Sequence variants of a minibinder against a bacterial archease domain-containing protein

A methionine on a strand of the target, a bacterial archease domain-containing protein, presents its flexible, nonpolar side chain at a site that also includes an acidic loop and the end of the chain. The binder modelled against this site has 66 residues. All structures and outcomes here are computed rather than measured, with the effect of each mutation inferred from how a prediction rates the interface.

Target sequence: MGVLGYAYRNCIEEPALSPHWEHFSHDADMGVRGIGNSLAQAFEQAALAMTAIIVDPPAVRPAERVPIHCECPDQELLLVDWLNALVYEMACRNMLFSRFQLKIEDDRLTGTALGEPVDRERHRPTVEVKGATYTALRVKQRKDGSWLAQCVVDV

Starting binder sequence: MIVVAKNMEEFEEFLDEARAQGYEVEVSPEMVRRFRDEGRPVLAILKDPEGRQKLVKVPSDEKYLR

Here is the predicted structure of the unmutated complex.
Amino acid sequence: MGVLGYAYRNCIEEPALSPHWEHFSHDADMGVRGIGNSLAQAFEQAALAMTAIIVDPPAVRPAERVPIHCECPDQELLLVDWLNALVYEMACRNMLFSRFQLKIEDDRLTGTALGEPVDRERHRPTVEVKGATYTALRVKQRKDGSWLAQCVVDV
Amino acid sequence: MIVVAKNMEEFEEFLDEARAQGYEVEVSPEMVRRFRDEGRPVLAILKDPEGRQKLVKVPSDEKYLR
């Protein structure tokens, strides 16, 4: 009679929208958009969208941890600070990142970017991101309760 | 998934093939102009009917890469 216990567990949760990321075009540059069930997840997804401009994210091993801290009372400026902190760390350390673990409380972002040093043969990075901009900048909770975080990055 | 074209001709071939396969193709005329005039990269977004995205790129001219 194991079938009955099995059925109970499968019936109790409705699927949430999965966190995901998208790109969009904007003039001569690229938009990055993160969508998540929380503000932090939307920021994590925006970072993955930015990574995908540079390299295929599965090619980057999430082996080394780099701490990231940002503080800004404006959620939209906080997103720009977050993405630009990643651009800075990639350049300074000659690294790429493929996993992000964030906590956002009030106006403070703390978290970790996980990645590895650039391996030109395996990663084959083809496009640099010069920075996140204030163009098409938006952070909001949508009607369905999901969070959207987006801006244009300079390529 | 990222697709990398070696030059603008190959890039346009990828876009034409994608259109023939039913992808919606999004590419900025301004980005193409900037590639032609400045050698900066061009990226196009391909969206299938289910909304899944792919990127197609032409990297920067060699004189703009390290």

In the starting model, binder residues M31, L43 and I45 surround that methionine, target M30. The binder's fourth strand runs from target E22 and H23 past I53 to T126, and its second helix meets the target loop bearing D27 and A28. Each variant is made from the running best, initially this design, and compared with it.

L55Y greatly reduces predicted binding. Binder L55, on the fourth strand, rests against target H23, whereas the tyrosine variant cannot be placed with confidence. A larger ring with a polar tip may not fit the space that leucine occupies, and leucine stays.

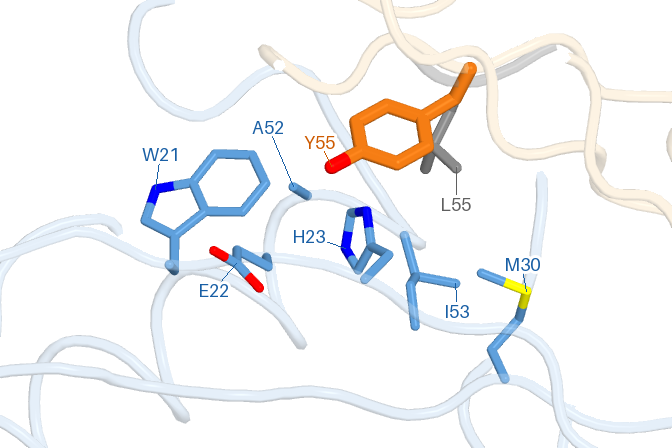
L55Y overlaid on the earlier pose near target H23, M30 and I53, with the old side chain gray, the new one orange and target residues blue. These views use one predicted model apiece and draw its polar contacts as dashes; a bond that most other predictions lack is treated as absent in the text.

With E26D/R34M, predicted binding is reduced, and neither mutation is kept. Binder E26 originally touches target S25, and binder R34 touches target A28. Aspartate shortens the first side chain and methionine removes the charge of the second, but the variant has no reliable pose, and either change could be responsible.

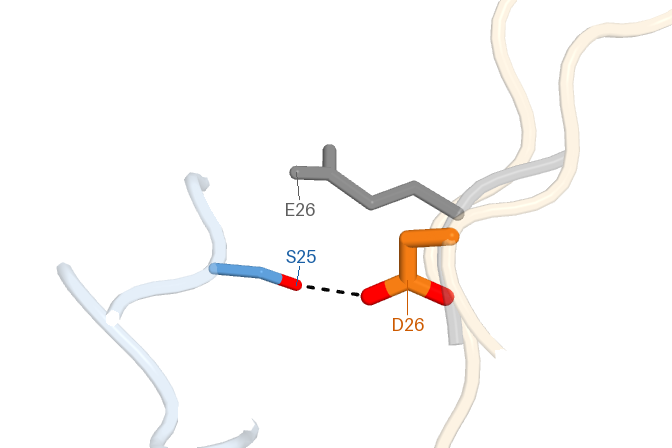
E26D beside target S25.

K63Y improves predicted binding and becomes the running best. Lysine at this position in the binder's third helix makes no steady target contact, while tyrosine lies against target P125, T126, V127 and E128. Binder L55 also gains contact with target I53. The broad aromatic ring probably helps by covering a stretch of the target that the flexible lysine does not engage.

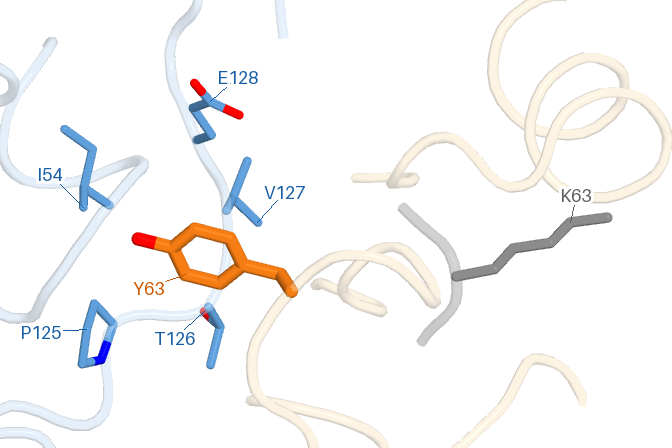
K63Y near target P125, T126, V127 and E128, with the old binder overlaid on the new pose.

R40Q/K57E sharply reduces predicted binding and is set aside. Binder R40, although close to the like charge of target K130, forms a salt bridge with target D154 and a hydrogen bond to the backbone of target V155. Binder K57 hydrogen-bonds to target T126 and the I53 backbone, and touches target V127. Neutralizing one residue and reversing the other's charge plausibly disrupts these polar contacts, but no dependable pose emerges and the two effects cannot be separated.

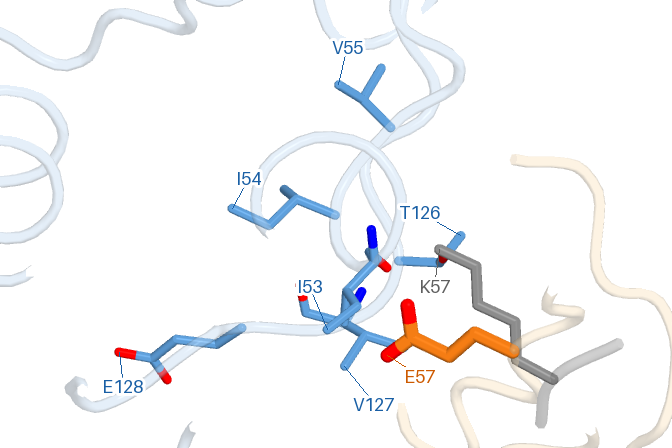
K57E overlaid on the earlier pose near target I53, T126 and V127.

For L55V/Y63I, predicted binding is greatly reduced. In the running best, which stands, binder L55 meets target H23 and I53, and binder Y63 covers target P125 through E128. Both replacements are smaller and branch close to the backbone, so they may fall short of these surfaces despite being nonpolar. The variant's placement is too uncertain to confirm this.

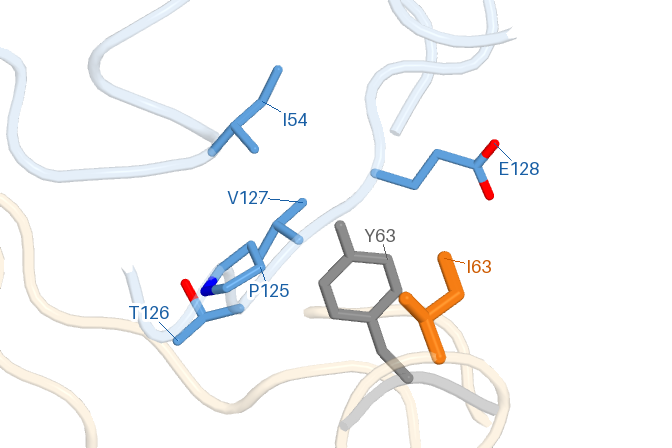
Y63I beside target P125, T126, V127 and E128.

E17G leaves predicted binding essentially unchanged and is not carried forward. Neither residue at this position in the binder's first helix contacts the target steadily. A contact between binder I2 and target V55 disappears without evident cost.

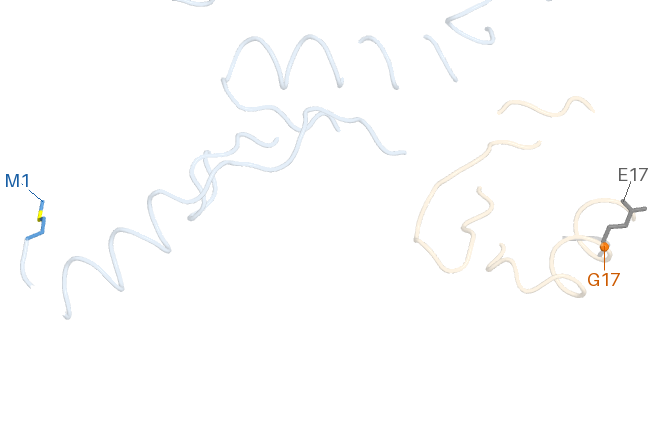
E17G with target M1.

Q21A also leaves predicted binding about the same. This first-helix position has no steady target contact before or after, and the accompanying loss of contact between binder L55 and target I53 appears tolerable. Glutamine is retained.

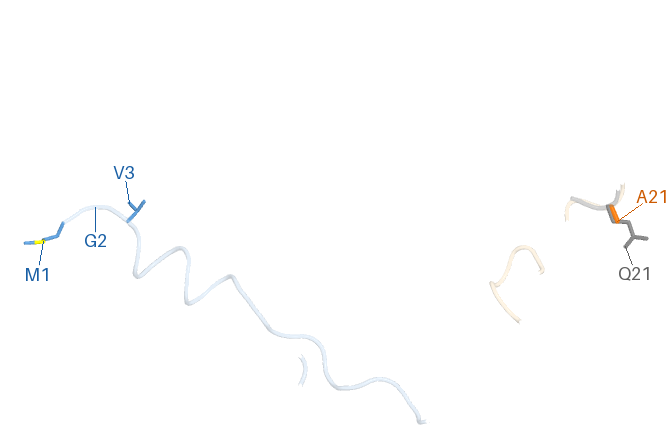
Q21A with target M1, G2 and V3.

With K57R, predicted binding is strongly reduced. The lysine, on the binder's fourth strand, donates hydrogen bonds to target T126 and the I53 backbone while lying against target V127. Arginine preserves the charge, yet yields no trustworthy pose. This suggests that the site suits the compact ammonium tip of lysine better than a wide, flat guanidinium group, and lysine stays.

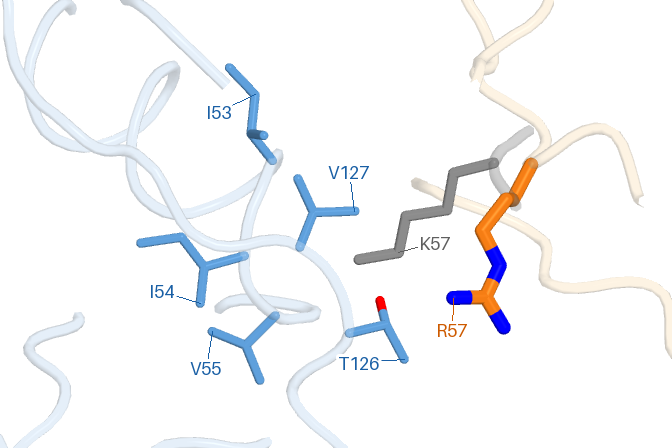
K57R overlaid on the earlier pose near target I53, T126 and V127.

S28Y/K57W greatly reduces predicted binding and is dropped. Binder S28, in a loop, hydrogen-bonds to the backbone of target D27, as binder K57 does to that of target I53. Bulky rings replace both donors, and the binder is no longer placed reliably. The K57R result makes the loss of lysine a plausible cause, although S28Y may contribute.

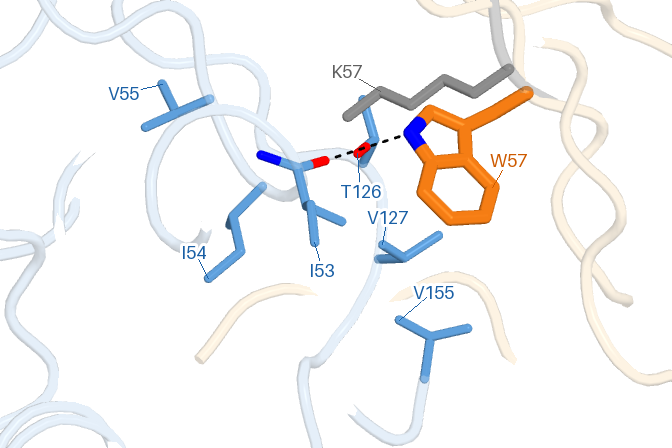
K57W near target I53, T126, V127 and V155.

K54R/P59V greatly improves predicted binding, and both mutations enter the running best. On the binder's fourth strand, position 54 has no steady target contact with either side chain, while position 59 goes from a proline resting on target T126 to a valine that only grazes it. The pose shifts: binder I2 leaves target A52 and V55 for T126, binder V4 loses target T126, and binder L43 gains target V155. Valine generally suits a strand better than proline and might let the binder settle differently, but this variant alone cannot assign the credit.

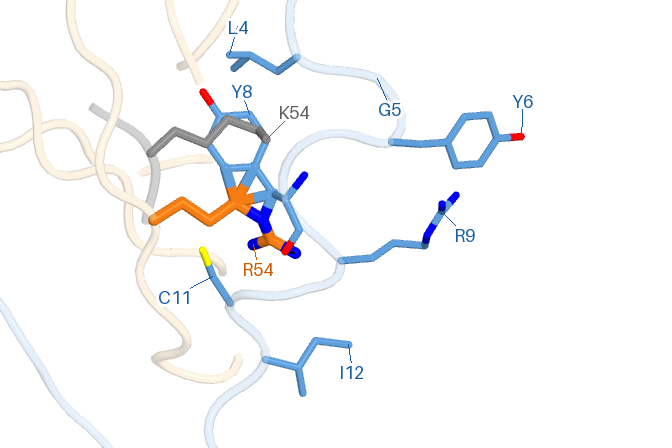
K54R with target Y6, Y8 and R9 among the residues drawn.

After the reversion R54K, predicted binding is effectively unchanged. The pose shifts again, but neither residue holds a target contact. Since the preceding gain survives without arginine, P59V is its likely source. The running best keeps R54.

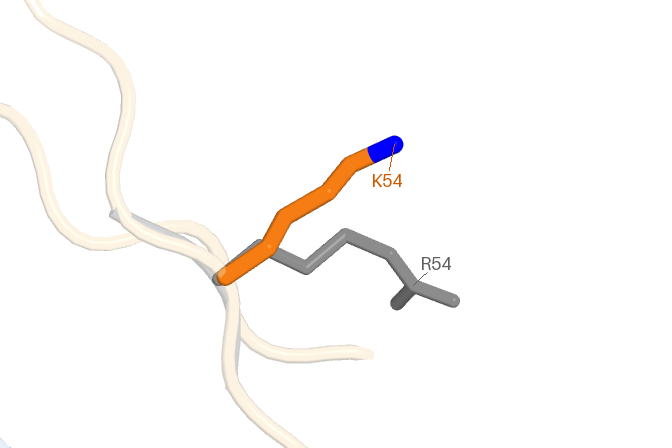
R54K, with the old binder overlaid on the new pose.

R54Q makes no appreciable difference to predicted binding and is not adopted. Glutamine, like arginine, finds no steady partner on the target, so a positive charge seems unnecessary at binder position 54.

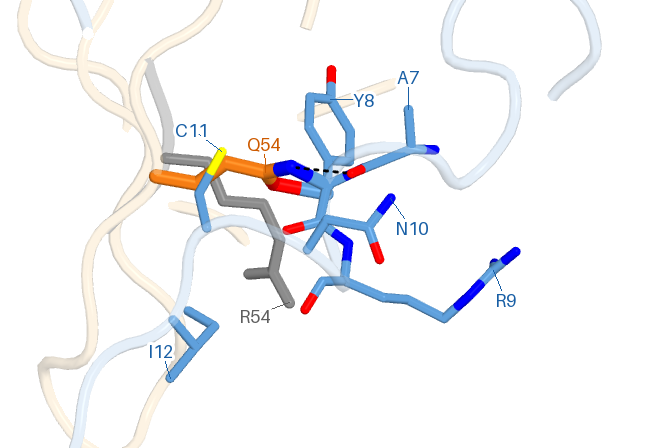
R54Q with target residues A7 through I12.

With P41W, predicted binding stays about level. Proline in this binder loop touches target V127, and tryptophan reaches target V155 as well. Binder Y63 and Y64 gain hydrogen bonds to target T126 and R124, respectively. However, binder R34 loses target A28, binder L43 loses target V155, and binder E30 approaches the like charge of target D27. These changes may offset one another, and proline remains.

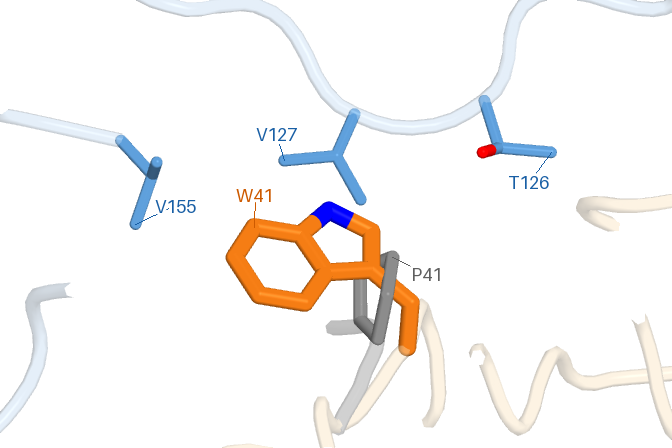
P41W near target T126, V127 and V155.

V42A improves predicted binding and is carried forward. Neither side chain at this position on the binder's third strand contacts the target steadily. Elsewhere, binder R34 trades its contact with target A28 for a hydrogen bond to the target V155 backbone, binder L55 reaches target M30, and binder E30 draws near the negative charge of target D27. The benefit is presumably indirect, perhaps from a smaller side chain allowing the binder's own packing to adjust.

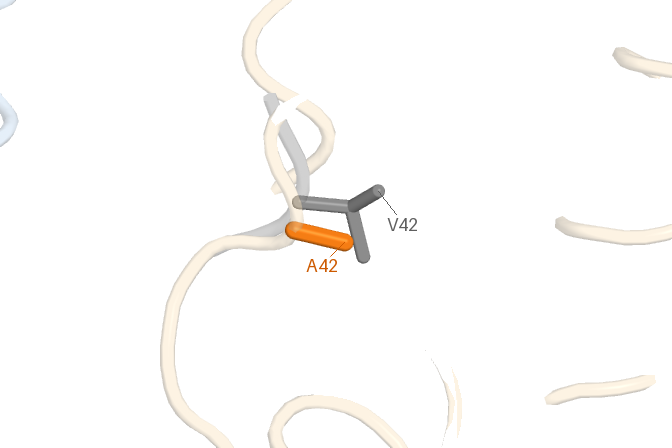
V42A in the binder.

For R40E/L43A, predicted binding is sharply reduced, so the running best stands. Binder R40 hydrogen-bonds to the target V155 backbone, and binder L43 sits among target M30, V127 and V155. Glutamate might suit nearby target K130, but it cannot donate that hydrogen bond, and alanine removes most of a nonpolar contact surface. Either loss could explain why the variant has no well-defined pose.

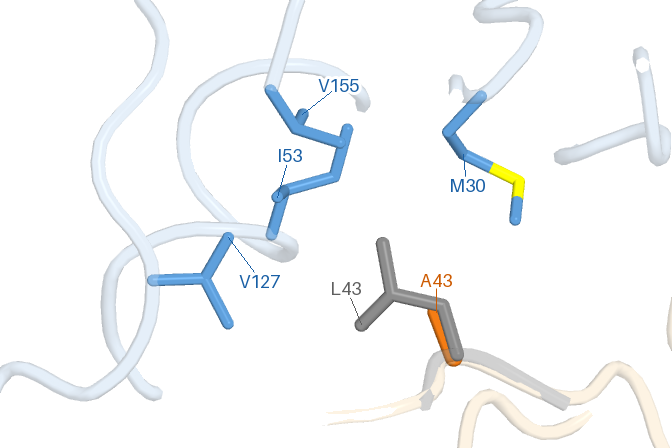
L43A overlaid on the earlier pose near target M30, I53, V127 and V155.

I2N/Q53G reduces predicted binding and is not kept. On the binder's first strand, asparagine preserves the contact of I2 with target T126 and adds a hydrogen bond. Glycine gives up both the contact of binder Q53 with target E22 and its hydrogen bond to the target H23 backbone, and may loosen the fourth strand. Binder Y63 and Y64 also lose hydrogen bonds to the target. The contacts point toward Q53G, though neither mutation is tested alone.

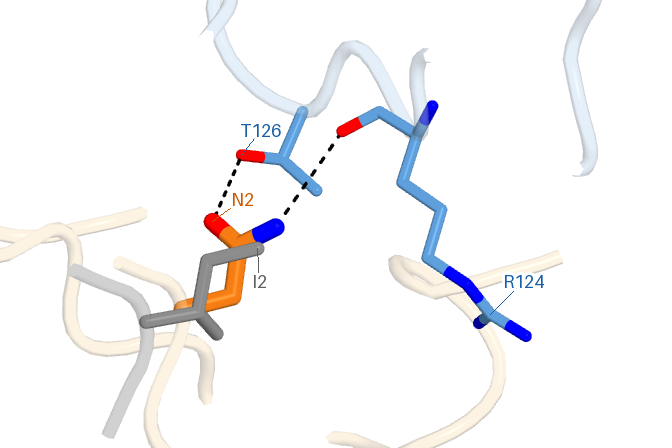
I2N beside target R124 and T126.

With L43Y/I45Y, predicted binding is greatly reduced. These third-strand binder residues span a largely nonpolar surface, L43 meeting target M30, V127 and V155 and I45 meeting target H23 and F24. Two tyrosines may crowd it or bury unpaired hydroxyls, although there is no reliable pose to show this. Both aliphatic residues stay.

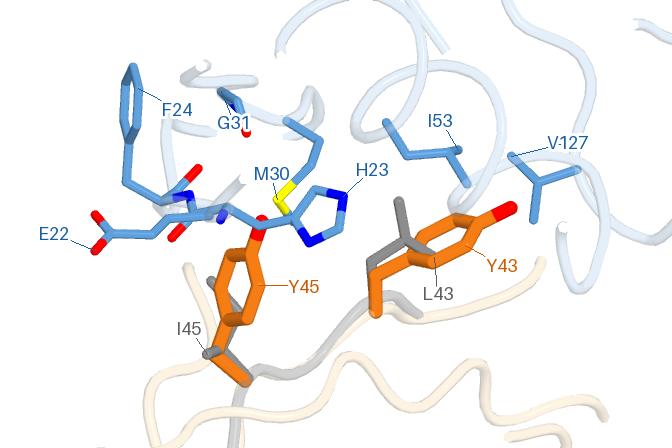
L43Y/I45Y overlaid on the earlier pose near target H23, F24, M30 and V127.

E30R strongly reduces predicted binding and is discarded. Glutamate, in the binder's second helix, touches target D27 and A28 despite sharing the charge of D27. Arginine removes that pairing, forms a salt bridge with target D29 and hydrogen-bonds to the target A28 backbone, so its own contacts do not explain the result. Binder E26, however, loses its hydrogen bonds and packing with target S25, which binder I45 now touches. The local gain may come at the expense of a more valuable neighboring interaction.

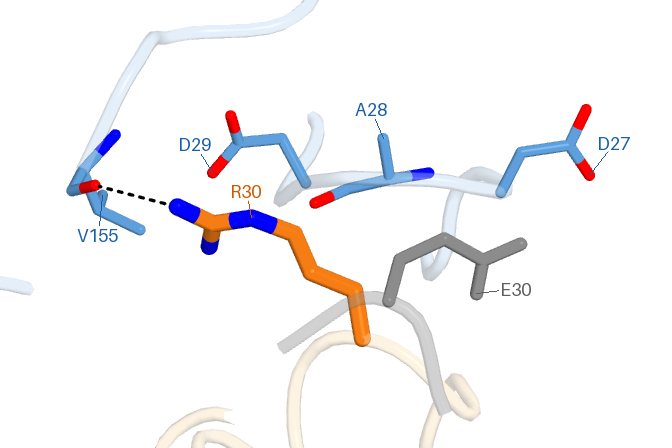
E30R near target D27, A28, D29 and V155.

P49A/R54K leaves predicted binding much as it was, and is not retained. Neither the binder's loop position 49 nor its strand position 54 contacts the target steadily, before or after. Binder L55 loses contact with target M30 with no clear penalty.

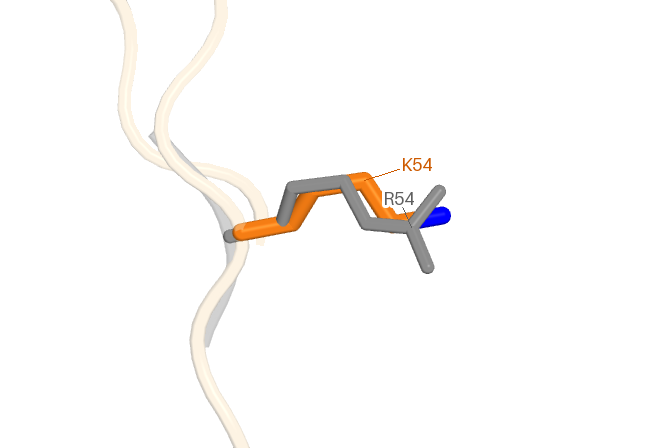
R54K in the binder.

The best design overall is V42A/K54R/P59V/K63Y, which has a confidently modelled interface and greatly improved predicted binding relative to the start.

Final binder sequence: MIVVAKNMEEFEEFLDEARAQGYEVEVSPEMVRRFRDEGRPALAILKDPEGRQRLVKVVSDEYYLR

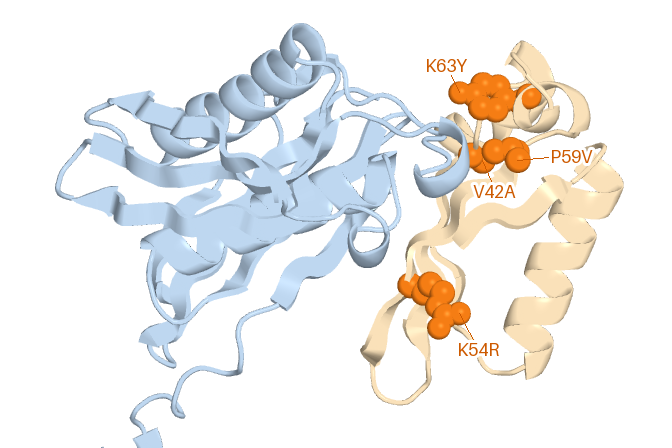
The whole final complex, with the target pale blue, the binder pale orange and side chains that differ from the start as orange spheres.

The predictions favor medium-sized aliphatic side chains at binder positions 43, 45 and 55, covering target H23, F24, M30, I53, V127 and V155. Beside them, they favor lysine specifically at binder position 57, where it bonds to the backbone of target A52 and I53, and tyrosine at 63 against target T126. The modelled rim is polar, with binder E26, S28, Q53 and Y64 hydrogen-bonding to target S25, D27, H23 and R124, respectively, and binder R34 and R40 to target V155, although no variant isolates these contributions. Alanine at binder position 42 and valine at 59 are preferred despite little or no direct contact, while positions 17, 21, 41, 49 and 54 tolerate the substitutions tried. The predictions disfavor replacing binder K57, placing tyrosine at 55 or arginine at 30, and the paired mutations that shrink or enlarge the central aliphatic residues. A new contact is best judged together with the contacts it displaces.